Nanobody substitutions at a helix and loop site on CutA

A surface that mixes charged side chains, exposed backbone and small nonpolar patches poses a chemical problem: a binder has to cover the greasy parts while replacing the hydrogen bonds that polar groups would otherwise make with water. Here that surface belonged to the divalent-cation tolerance protein CutA from the PVC group, and the binder was a nanobody. All the structures and outcomes that follow were predicted by a model, and none was checked at the bench.

The target sequence: MGVERSDAASAPASDEALVVLVTAPDLAVADRLAADLVQRRIAACVNLVEGVTSVYRWEGQVQRAAEVLMVVKTVRARLRELEAFLGAEHPYEVPECVALAPAHVAGPYLGWLRDATRP

The starting nanobody: QVQLVETGGGLVQPGGSLRLSCTASGFTFSSYLMNWVRQAPGKGLEWLSGIFRRTGYGYYADSVKGRFTISRDNAKNTLYLQMNSLQPDDTAVYFCARLRRYGFRAILDYWGQGTQVTVSS

Folding the sequences together gives this model.
């Protein structure tokens, strides 16, 4: 059998680092979500940023809300589980979950990040 | 119909402990995040704690962190609040409330009747 490539070659690498933006209604929720994500090894690290004002349209109205921004460091292999966790536990019906692929991650940090997100 | 019934309030001396219970009916309890809120005499509502539906992990307001523990038993449709190291300023009516997820926000849509906790010598 001369198959040199598999379906994995057409997909992004499973250990590719991702930075995922998630918002939460306040620090108490954000902190608990972050702790759970790290404990479950779904995230290597989560930065919590206060002082965020979110401006968005909902039900035909422009809304403003004070929120906490969660900057989640993880790998692609954990993204489905991150989304499932947020769908199950996040207090919003439609929580923000926007994954960004970094242009570069320093080697030692990338190594730690991959180790920290292994199941 | 959705019902939430709090029990376990009462009179306790400073430094004492109480465990509040909230029995839920009329909805799938395990599908909802649940919360405790209190109202001290002459004051507004103060959110205290919430709990995730599946993991059962709690999160807390700074005023009660370390002293209060929220928990749930989904098999018994019951929410709990263990309150330790109670002080007089913990005197309040304590409410159980259900969180309804709604778009980009969370709403406490159903509340129990409340249970009185009084901390006094």
């Amino acid at each position: 059998m001369g198959v040199e490539r598999s379906d994995a070659a057409s997909a992004p690498a499973s250990d590719e680092a991702l930075v995922v933006l998630v918002t939460a209604p306040d620090l108490a929720v954000a902190d608990r979500l972050a702790a759970d994500l790290v404990q479950r090894r779904i995230a290597a690290c989560v930065n919590l940023v206060e002082g965020v004002t979110s401006v968005y349209r909902w039900e035909g109205q422009v809304q403003r809300a004070a929120e906490v921004l969660m900057v989640v460091k993880t790998v692609r292999a954990r993204l489905r589980e991150l989304e499932a966790f947020l769908g199950a536990e996040h207090p919003y019906e439609v929580p923000e979950c926007v994954a960004l692929a970094p242009a570069h991650v320093a080697g030692p940090y990338l190594g730690w990040l991959r180790d920290a997100t292994r199941p | 119909q959705v019902q939430l019934v709090e029990t376990g309030g009462g009179l306790v001396q400073p430094g004492g402990s109480l465990r509040l219970s909230c029995t839920a009916s009329g909805f799938t309890f395990s599908s909802y995040l649940m919360n405790w809120v209190r109202q001290a005499p002459g004051k507004g509502l103060e959110w205290l704690s919430g709990i995730f539906r599946r993991t059962g992990y709690g999160y807390y307001a700074d005023s009660v962190k370390g002293r209060f523990t929220i928990s749930r038993d989904n098999a018994k449709n019951t929410l709990y609040l263990q309150m330790n190291s109670l002080q007089p300023d913990d005197t309040a009516v304590y409410f159980c409330a259900r969180l309804r997820r709604y778009g980009f926000r969370a709403i406490l849509d159903y509340w129990g009747q409340g249970t009185q906790v009084t901390v006094s010598s």

Residues were numbered sequentially along each chain, without an antibody numbering scheme. At the start, the nanobody's CDR2 loop lay against helices bearing the target's Arg32, Asp36 and Glu89, while CDR3 followed the target loop from His90 to Val94. Each design was made from the best design so far and compared with it.

The first design changed Leu99 to Trp and Ala106 to Ile, and it scored below the start. Both original CDR3 residues had rested on the target's Pro91. Larger side chains may have crowded that ring, but the model could not place the variant reliably.

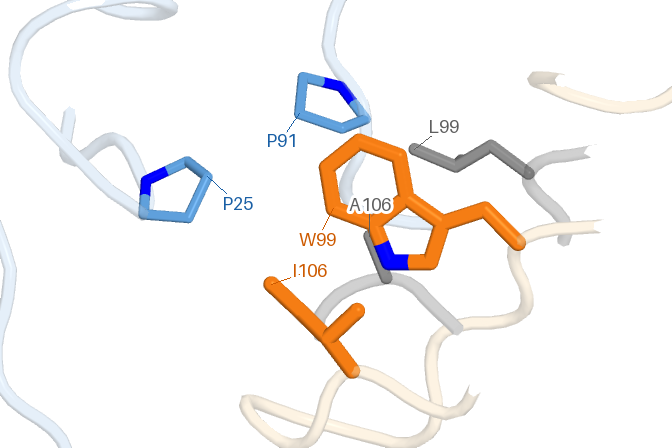
Leu99 to Trp and Ala106 to Ile near target Pro25 and Pro91, with old side chains gray, new ones orange and target residues blue. Throughout, dashed lines are the polar contacts of just the one model drawn; the discussion ignores those that don't recur across predictions.

Changing Tyr102 to Gly and Gly103 to Met in CDR3 also scored below the start. The tyrosine had hydrogen bonded to target Glu59, and the glycine had paired with the backbone of target Glu93 and Val94. With no dependable structure for the new complex, neither substitution could be singled out.

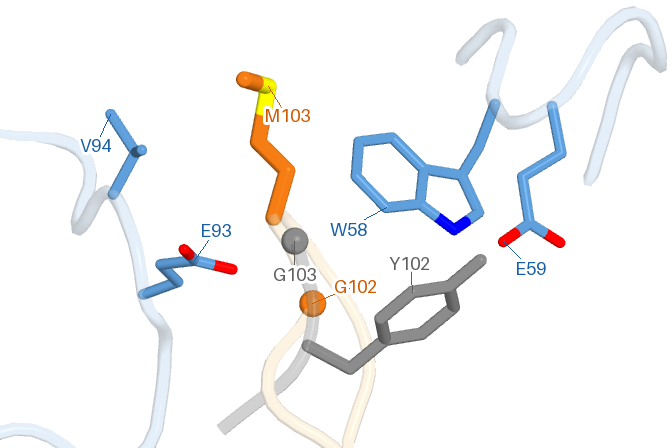
Tyr102 to Gly and Gly103 to Met, with target Trp58, Glu59, Glu93 and Val94.

Arg101 to Thr, made alone in CDR3, scored below the starting design. Arginine had hydrogen bonded to the backbone of target Gly87 and His90 while lying along Pro91, Tyr92 and Glu93. Threonine was probably too short to span that stretch, although its own contacts remained uncertain.

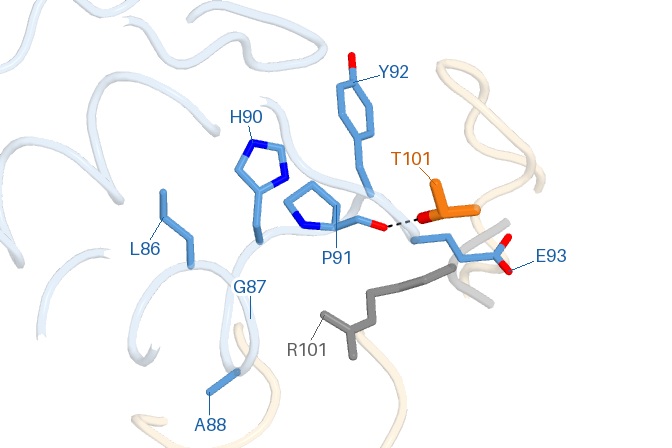
Arg101 to Thr, with target Gly87 and His90 through Glu93.

Next came Leu33 to His in CDR1 with Arg101 to Lys, a pair that scored below the start. The binder's leucine had touched target Glu89 and Pro91. Histidine was more polar, and lysine kept arginine's charge without its branched array of hydrogen bond donors. Either could have mattered, and no clear binding arrangement emerged.

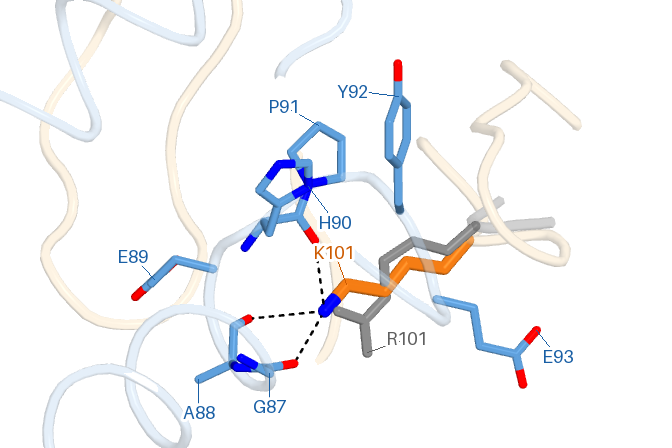
Arg101 to Lys beside target Gly87 through Glu93.

A design with Thr55 to Ser in CDR2 and Phe104 to Pro in CDR3 scored below the start as well. Threonine had touched target Arg40 and bonded through its backbone to Glu89, while phenylalanine had nestled against target Tyr56, Trp58 and Val94. Both replacements offered less nonpolar surface, but where they sat was unresolved.

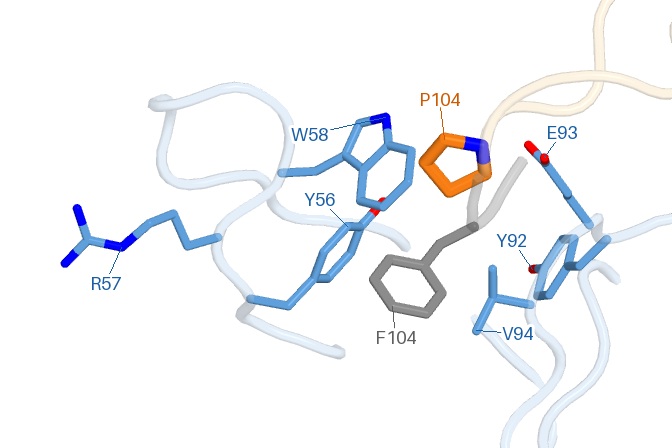
Phe104 to Pro, overlaid on the earlier design's pose, with target Tyr56, Trp58 and Val94.

Phe52 to Leu together with Tyr102 to Phe scored below the start. In CDR2, Phe52 had reached across target Arg32, Leu33, Asp36, Phe85 and Glu89. Leucine lacked its broad aromatic face, and the other substitution removed a hydroxyl near target Glu59. The prediction was too uncertain to show the consequences of either.

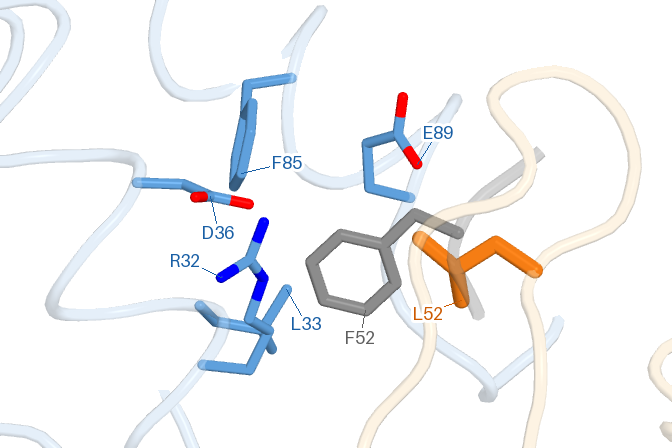
Phe52 to Leu among target Arg32, Leu33, Asp36, Phe85 and Glu89.

When Tyr102 to Phe was paired instead with Arg53 to Glu, the design again scored below the start. Arg53, in CDR2, had hydrogen bonded to the backbone of target Ala88. Glutamate might have been repelled by the target's neighboring Glu89, though no trustworthy complex was available to support that idea.

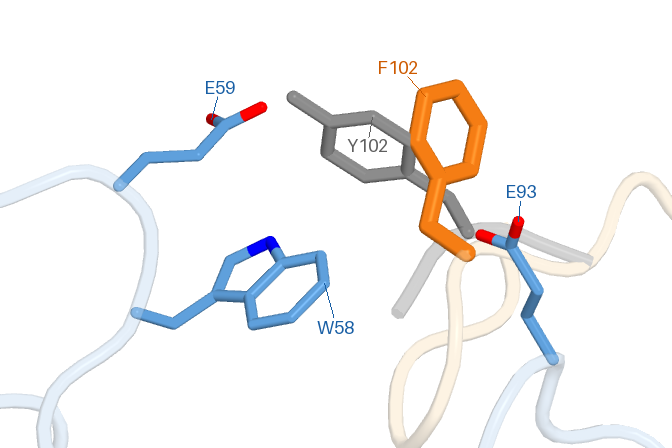
Tyr102 to Phe, overlaid on the earlier design's pose, with target Trp58, Glu59 and Glu93.

Gly58 to Asp in CDR2, combined with Gly103 to Glu, scored below the start. Gly58 had only grazed target Arg32, whereas Gly103 had made backbone hydrogen bonds with target Glu93 and Val94. The new residues could not be located with confidence, and the old contacts did not explain the result.

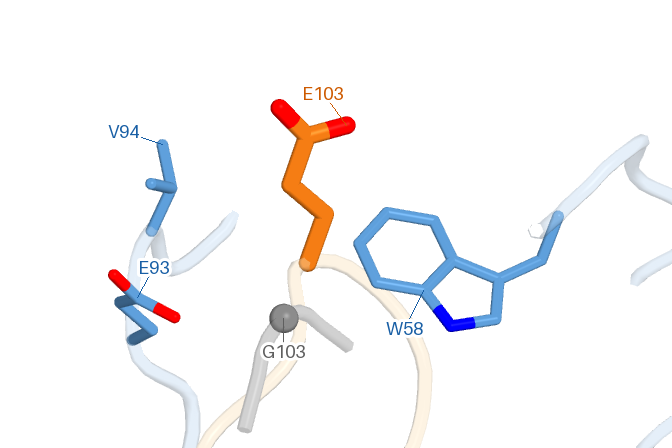
Gly103 to Glu near target Trp58, Glu93 and Val94.

Two CDR2 substitutions, Arg53 to Tyr and Tyr59 to Glu, together scored below the start. Arg53 had met target Ala88, and Tyr59 had covered target Ala28, Val29 and Arg32. A carboxylate may have been a poor cover for that partly nonpolar patch, but the variant's placement was unsettled.

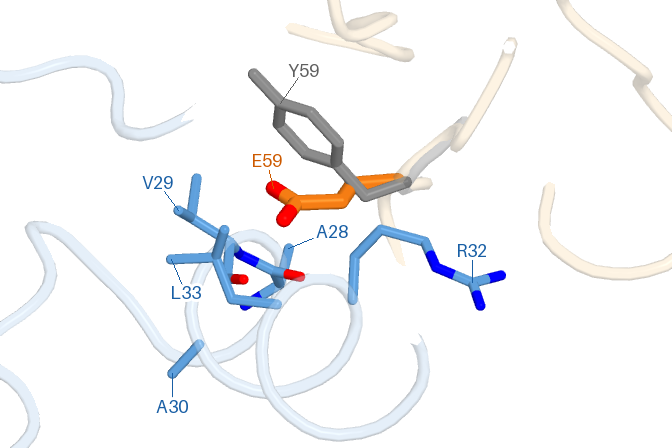
Tyr59 to Glu, overlaid on the earlier design's pose, with target Ala28, Val29 and Arg32.

On its own, Gly58 to Tyr scored below the start and gave no reliable complex. Glycine's glancing contact with target Arg32 hardly accounted for that, so perhaps the nanobody needed its small size or flexibility there.

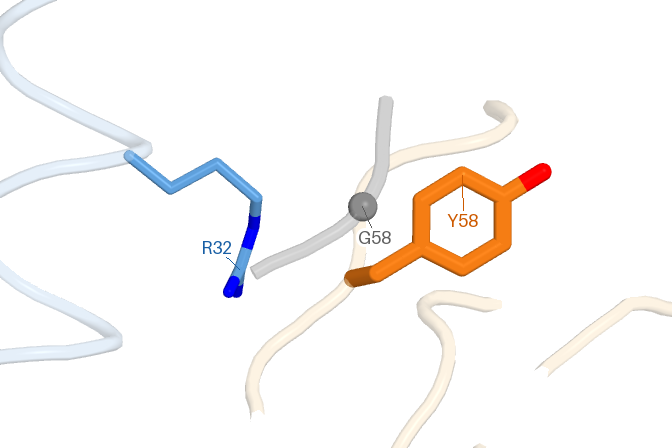
Gly58 to Tyr beside target Arg32.

Tyr57 to Ser, in CDR2, scored far above the start and became the best design so far. Tyrosine had leaned on target Arg32 and Asp36. Serine kept the Arg32 contact and hydrogen bonded to Asp36, suggesting that a compact hydroxyl suited this charged spot better than a bulky ring. Elsewhere, binder Arg101 gained a hydrogen bond to the backbone of target Ala88, and binder Thr55 lost contact with target Arg40.

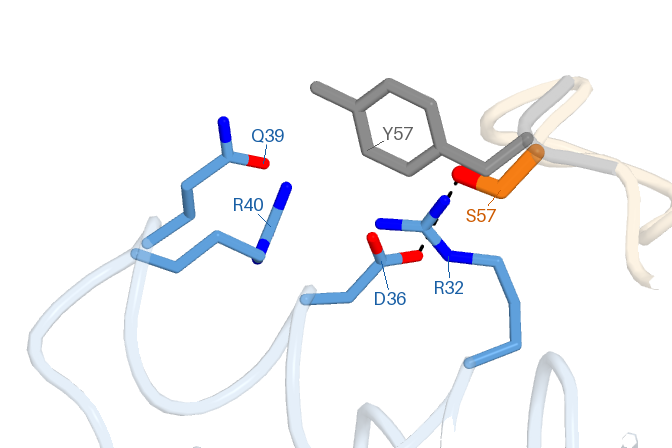
Tyr57 to Ser, with target Arg32, Asp36, Gln39 and Arg40.

With Ser57 in place, Phe104 to Pro was tried alone and scored far below the best design so far. The ring had contacted target Tyr56, Trp58 and Val94, and the variant had no convincing placement. Proline probably gave up that packing with nothing in return, and it may also have distorted the loop.

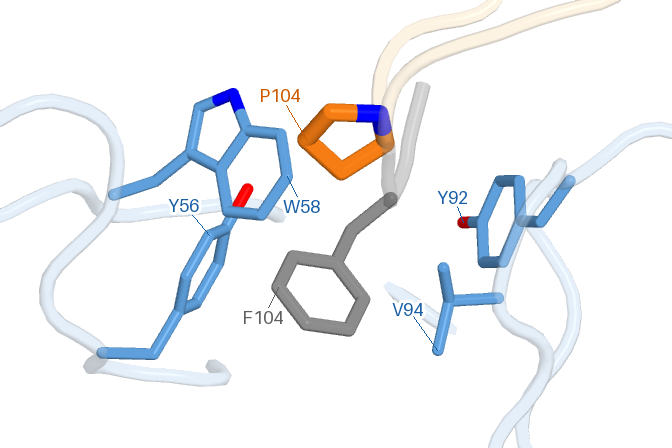
Phe104 to Pro, overlaid on the earlier design's pose, with target Tyr56, Trp58, Tyr92 and Val94.

Arg54 to Tyr in CDR2 and Gly103 to Arg scored above the Ser57 design, and both were carried forward. Tyr54 kept the contact with target Ala88 and the backbone bond to Glu89, and added packing against Glu89. Arg103 lay against target Val94 and retained the backbone bond to it, while the backbone pairing with target Glu93 passed to binder Tyr102. Binder Arg53 gained a hydrogen bond to target Gly87, but Arg101 lost its bond to target Ala88, and Tyr102 its bond to target Glu59. The extra packing may have helped, though the credit could not be divided.

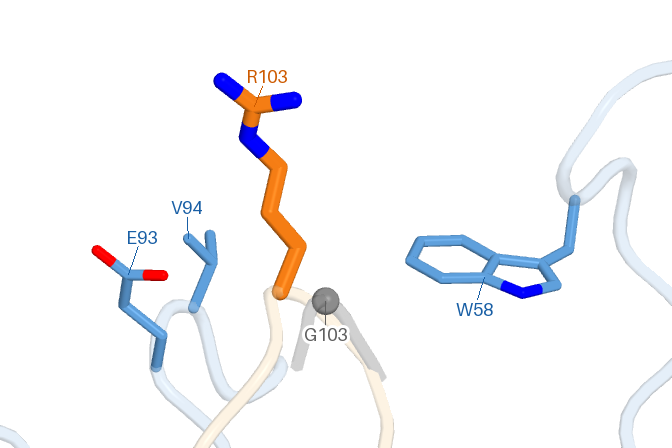
Gly103 to Arg, with target Trp58, Glu93 and Val94.

Arg103 to Glu with Phe104 to Arg scored above that design in turn, and both were kept. Glu103 packed against target Trp58 as well as Val94, and paired with the backbone of both Glu93 and Val94. Arg104 exchanged phenylalanine's contacts with target Trp58 and Val94 for a salt bridge to target Glu67. An aromatic ring was thus dispensable, perhaps because its neighbor now covered the patch. Glutamate at 103 had earlier appeared in a losing pair, a reminder that paired results say little about either member.

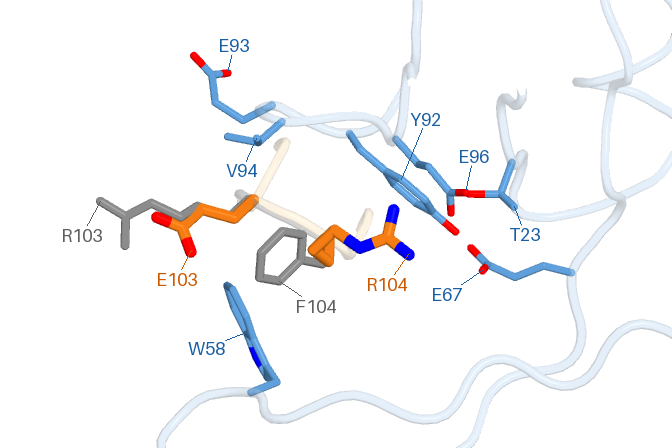
Arg103 to Glu and Phe104 to Arg, with target Trp58, Glu67, Glu93 and Val94.

Thr55 to Ser, this time alone, scored about level with the best design so far and was not adopted. Both residues bonded to target Glu89 through their backbone, so threonine's methyl group apparently contributed little.

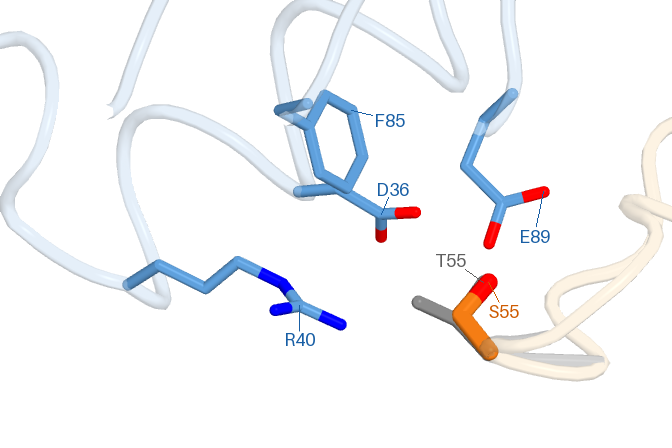
Thr55 to Ser, with target Asp36, Arg40, Phe85 and Glu89.

Changing the binder's Leu33 to Asn and Phe52 to Leu scored far below the best design so far. Leucine had covered target Pro91, and phenylalanine had pressed against target Arg32, Leu33 and Glu89. Reduced nonpolar contact was a plausible cause, but the model found no secure arrangement for the variant.

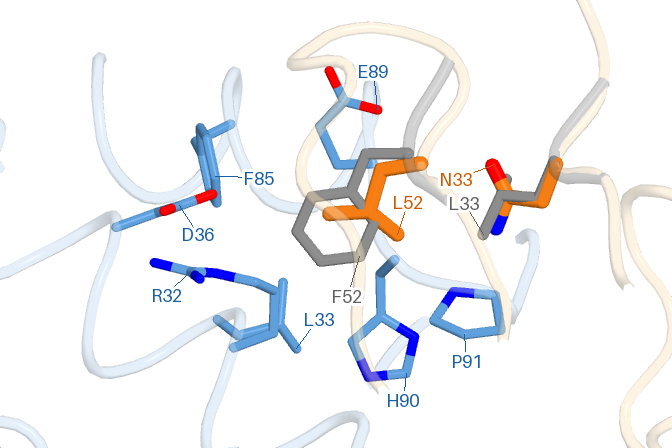
Leu33 to Asn and Phe52 to Leu, overlaid on the earlier design's pose, with target Arg32, Leu33, Glu89 and Pro91.

The design with Ser57 to Thr scored below the best design so far. Threonine preserved the contact with target Arg32 and the hydrogen bond to Asp36, and even added packing on Asp36. The contacts did not explain the drop, though a branched side chain may have fitted less comfortably.

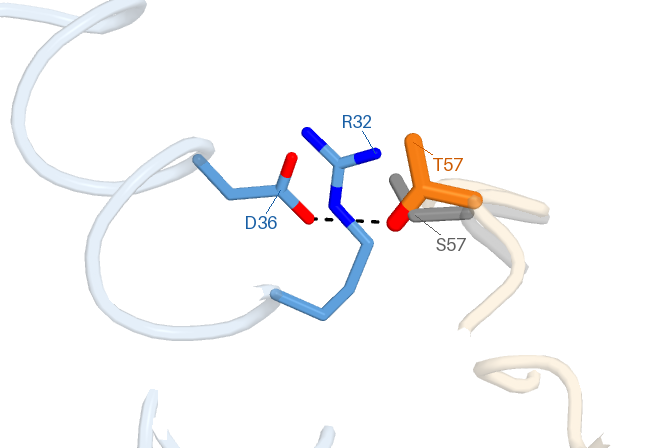
Ser57 to Thr beside target Arg32 and Asp36.

Phe52 to His with Leu99 to Phe scored far below the best design so far. It put a smaller, more polar ring where Phe52 had met target Arg32, Leu33 and Glu89, and a bulkier one where Leu99 had met target Pro91. Either might have spoiled the fit, and the new contacts could not be established.

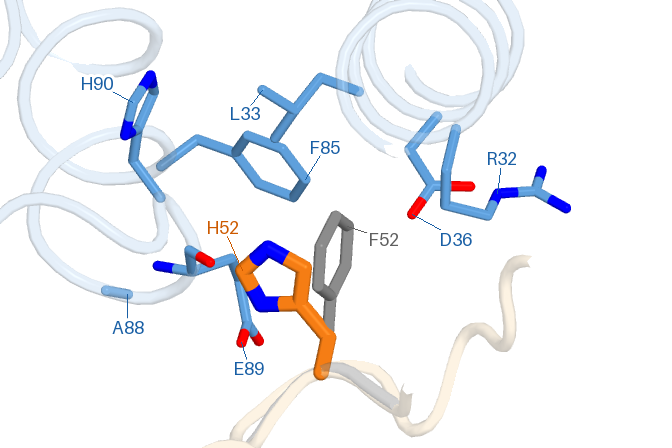
Phe52 to His, overlaid on the earlier design's pose, with target Arg32, Leu33, Phe85 and Glu89.

The best design overall carried Arg54 to Tyr, Tyr57 to Ser, Gly103 to Glu and Phe104 to Arg. It scored far above the start, and its interface was predicted with confidence.

Its sequence: QVQLVETGGGLVQPGGSLRLSCTASGFTFSSYLMNWVRQAPGKGLEWLSGIFRYTGSGYYADSVKGRFTISRDNAKNTLYLQMNSLQPDDTAVYFCARLRRYERRAILDYWGQGTQVTVSS

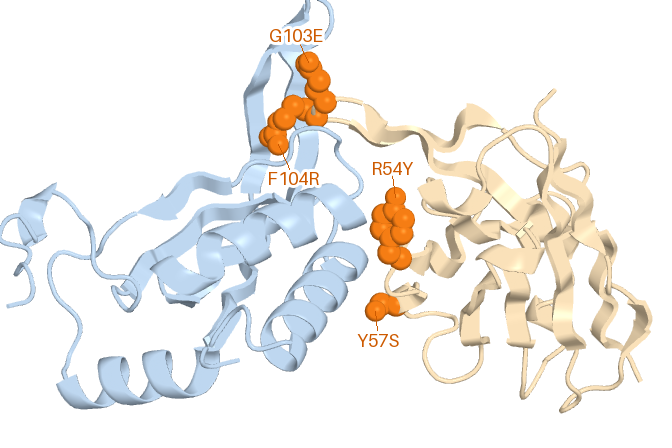
The final complex, with the target pale blue, the binder pale orange and the side chains that differ from the start as orange spheres.

On the target's helices, the predictions most clearly favored a small hydroxyl at binder position 57, facing target Asp36, with serine preferred to tyrosine or threonine. Along the target's loop, they favored the long Arg101 and backbone pairing with target Glu93 and Val94. Tyr54 against target Ala88 and Glu89, Glu103 against target Trp58 and Val94, and Arg104 reaching target Glu67 were each favored only as part of a pair. Position 55 accepted threonine or serine.

The predictions also favored keeping the binder's Phe52 and Tyr59 on the helical surface, Arg53 at the target's backbone, and Leu33, Leu99 and Ala106 as modest nonpolar side chains around target Pro91, although that evidence likewise came from paired substitutions. The clearest things to avoid were proline at 104, threonine at 101 and tyrosine in place of Gly58.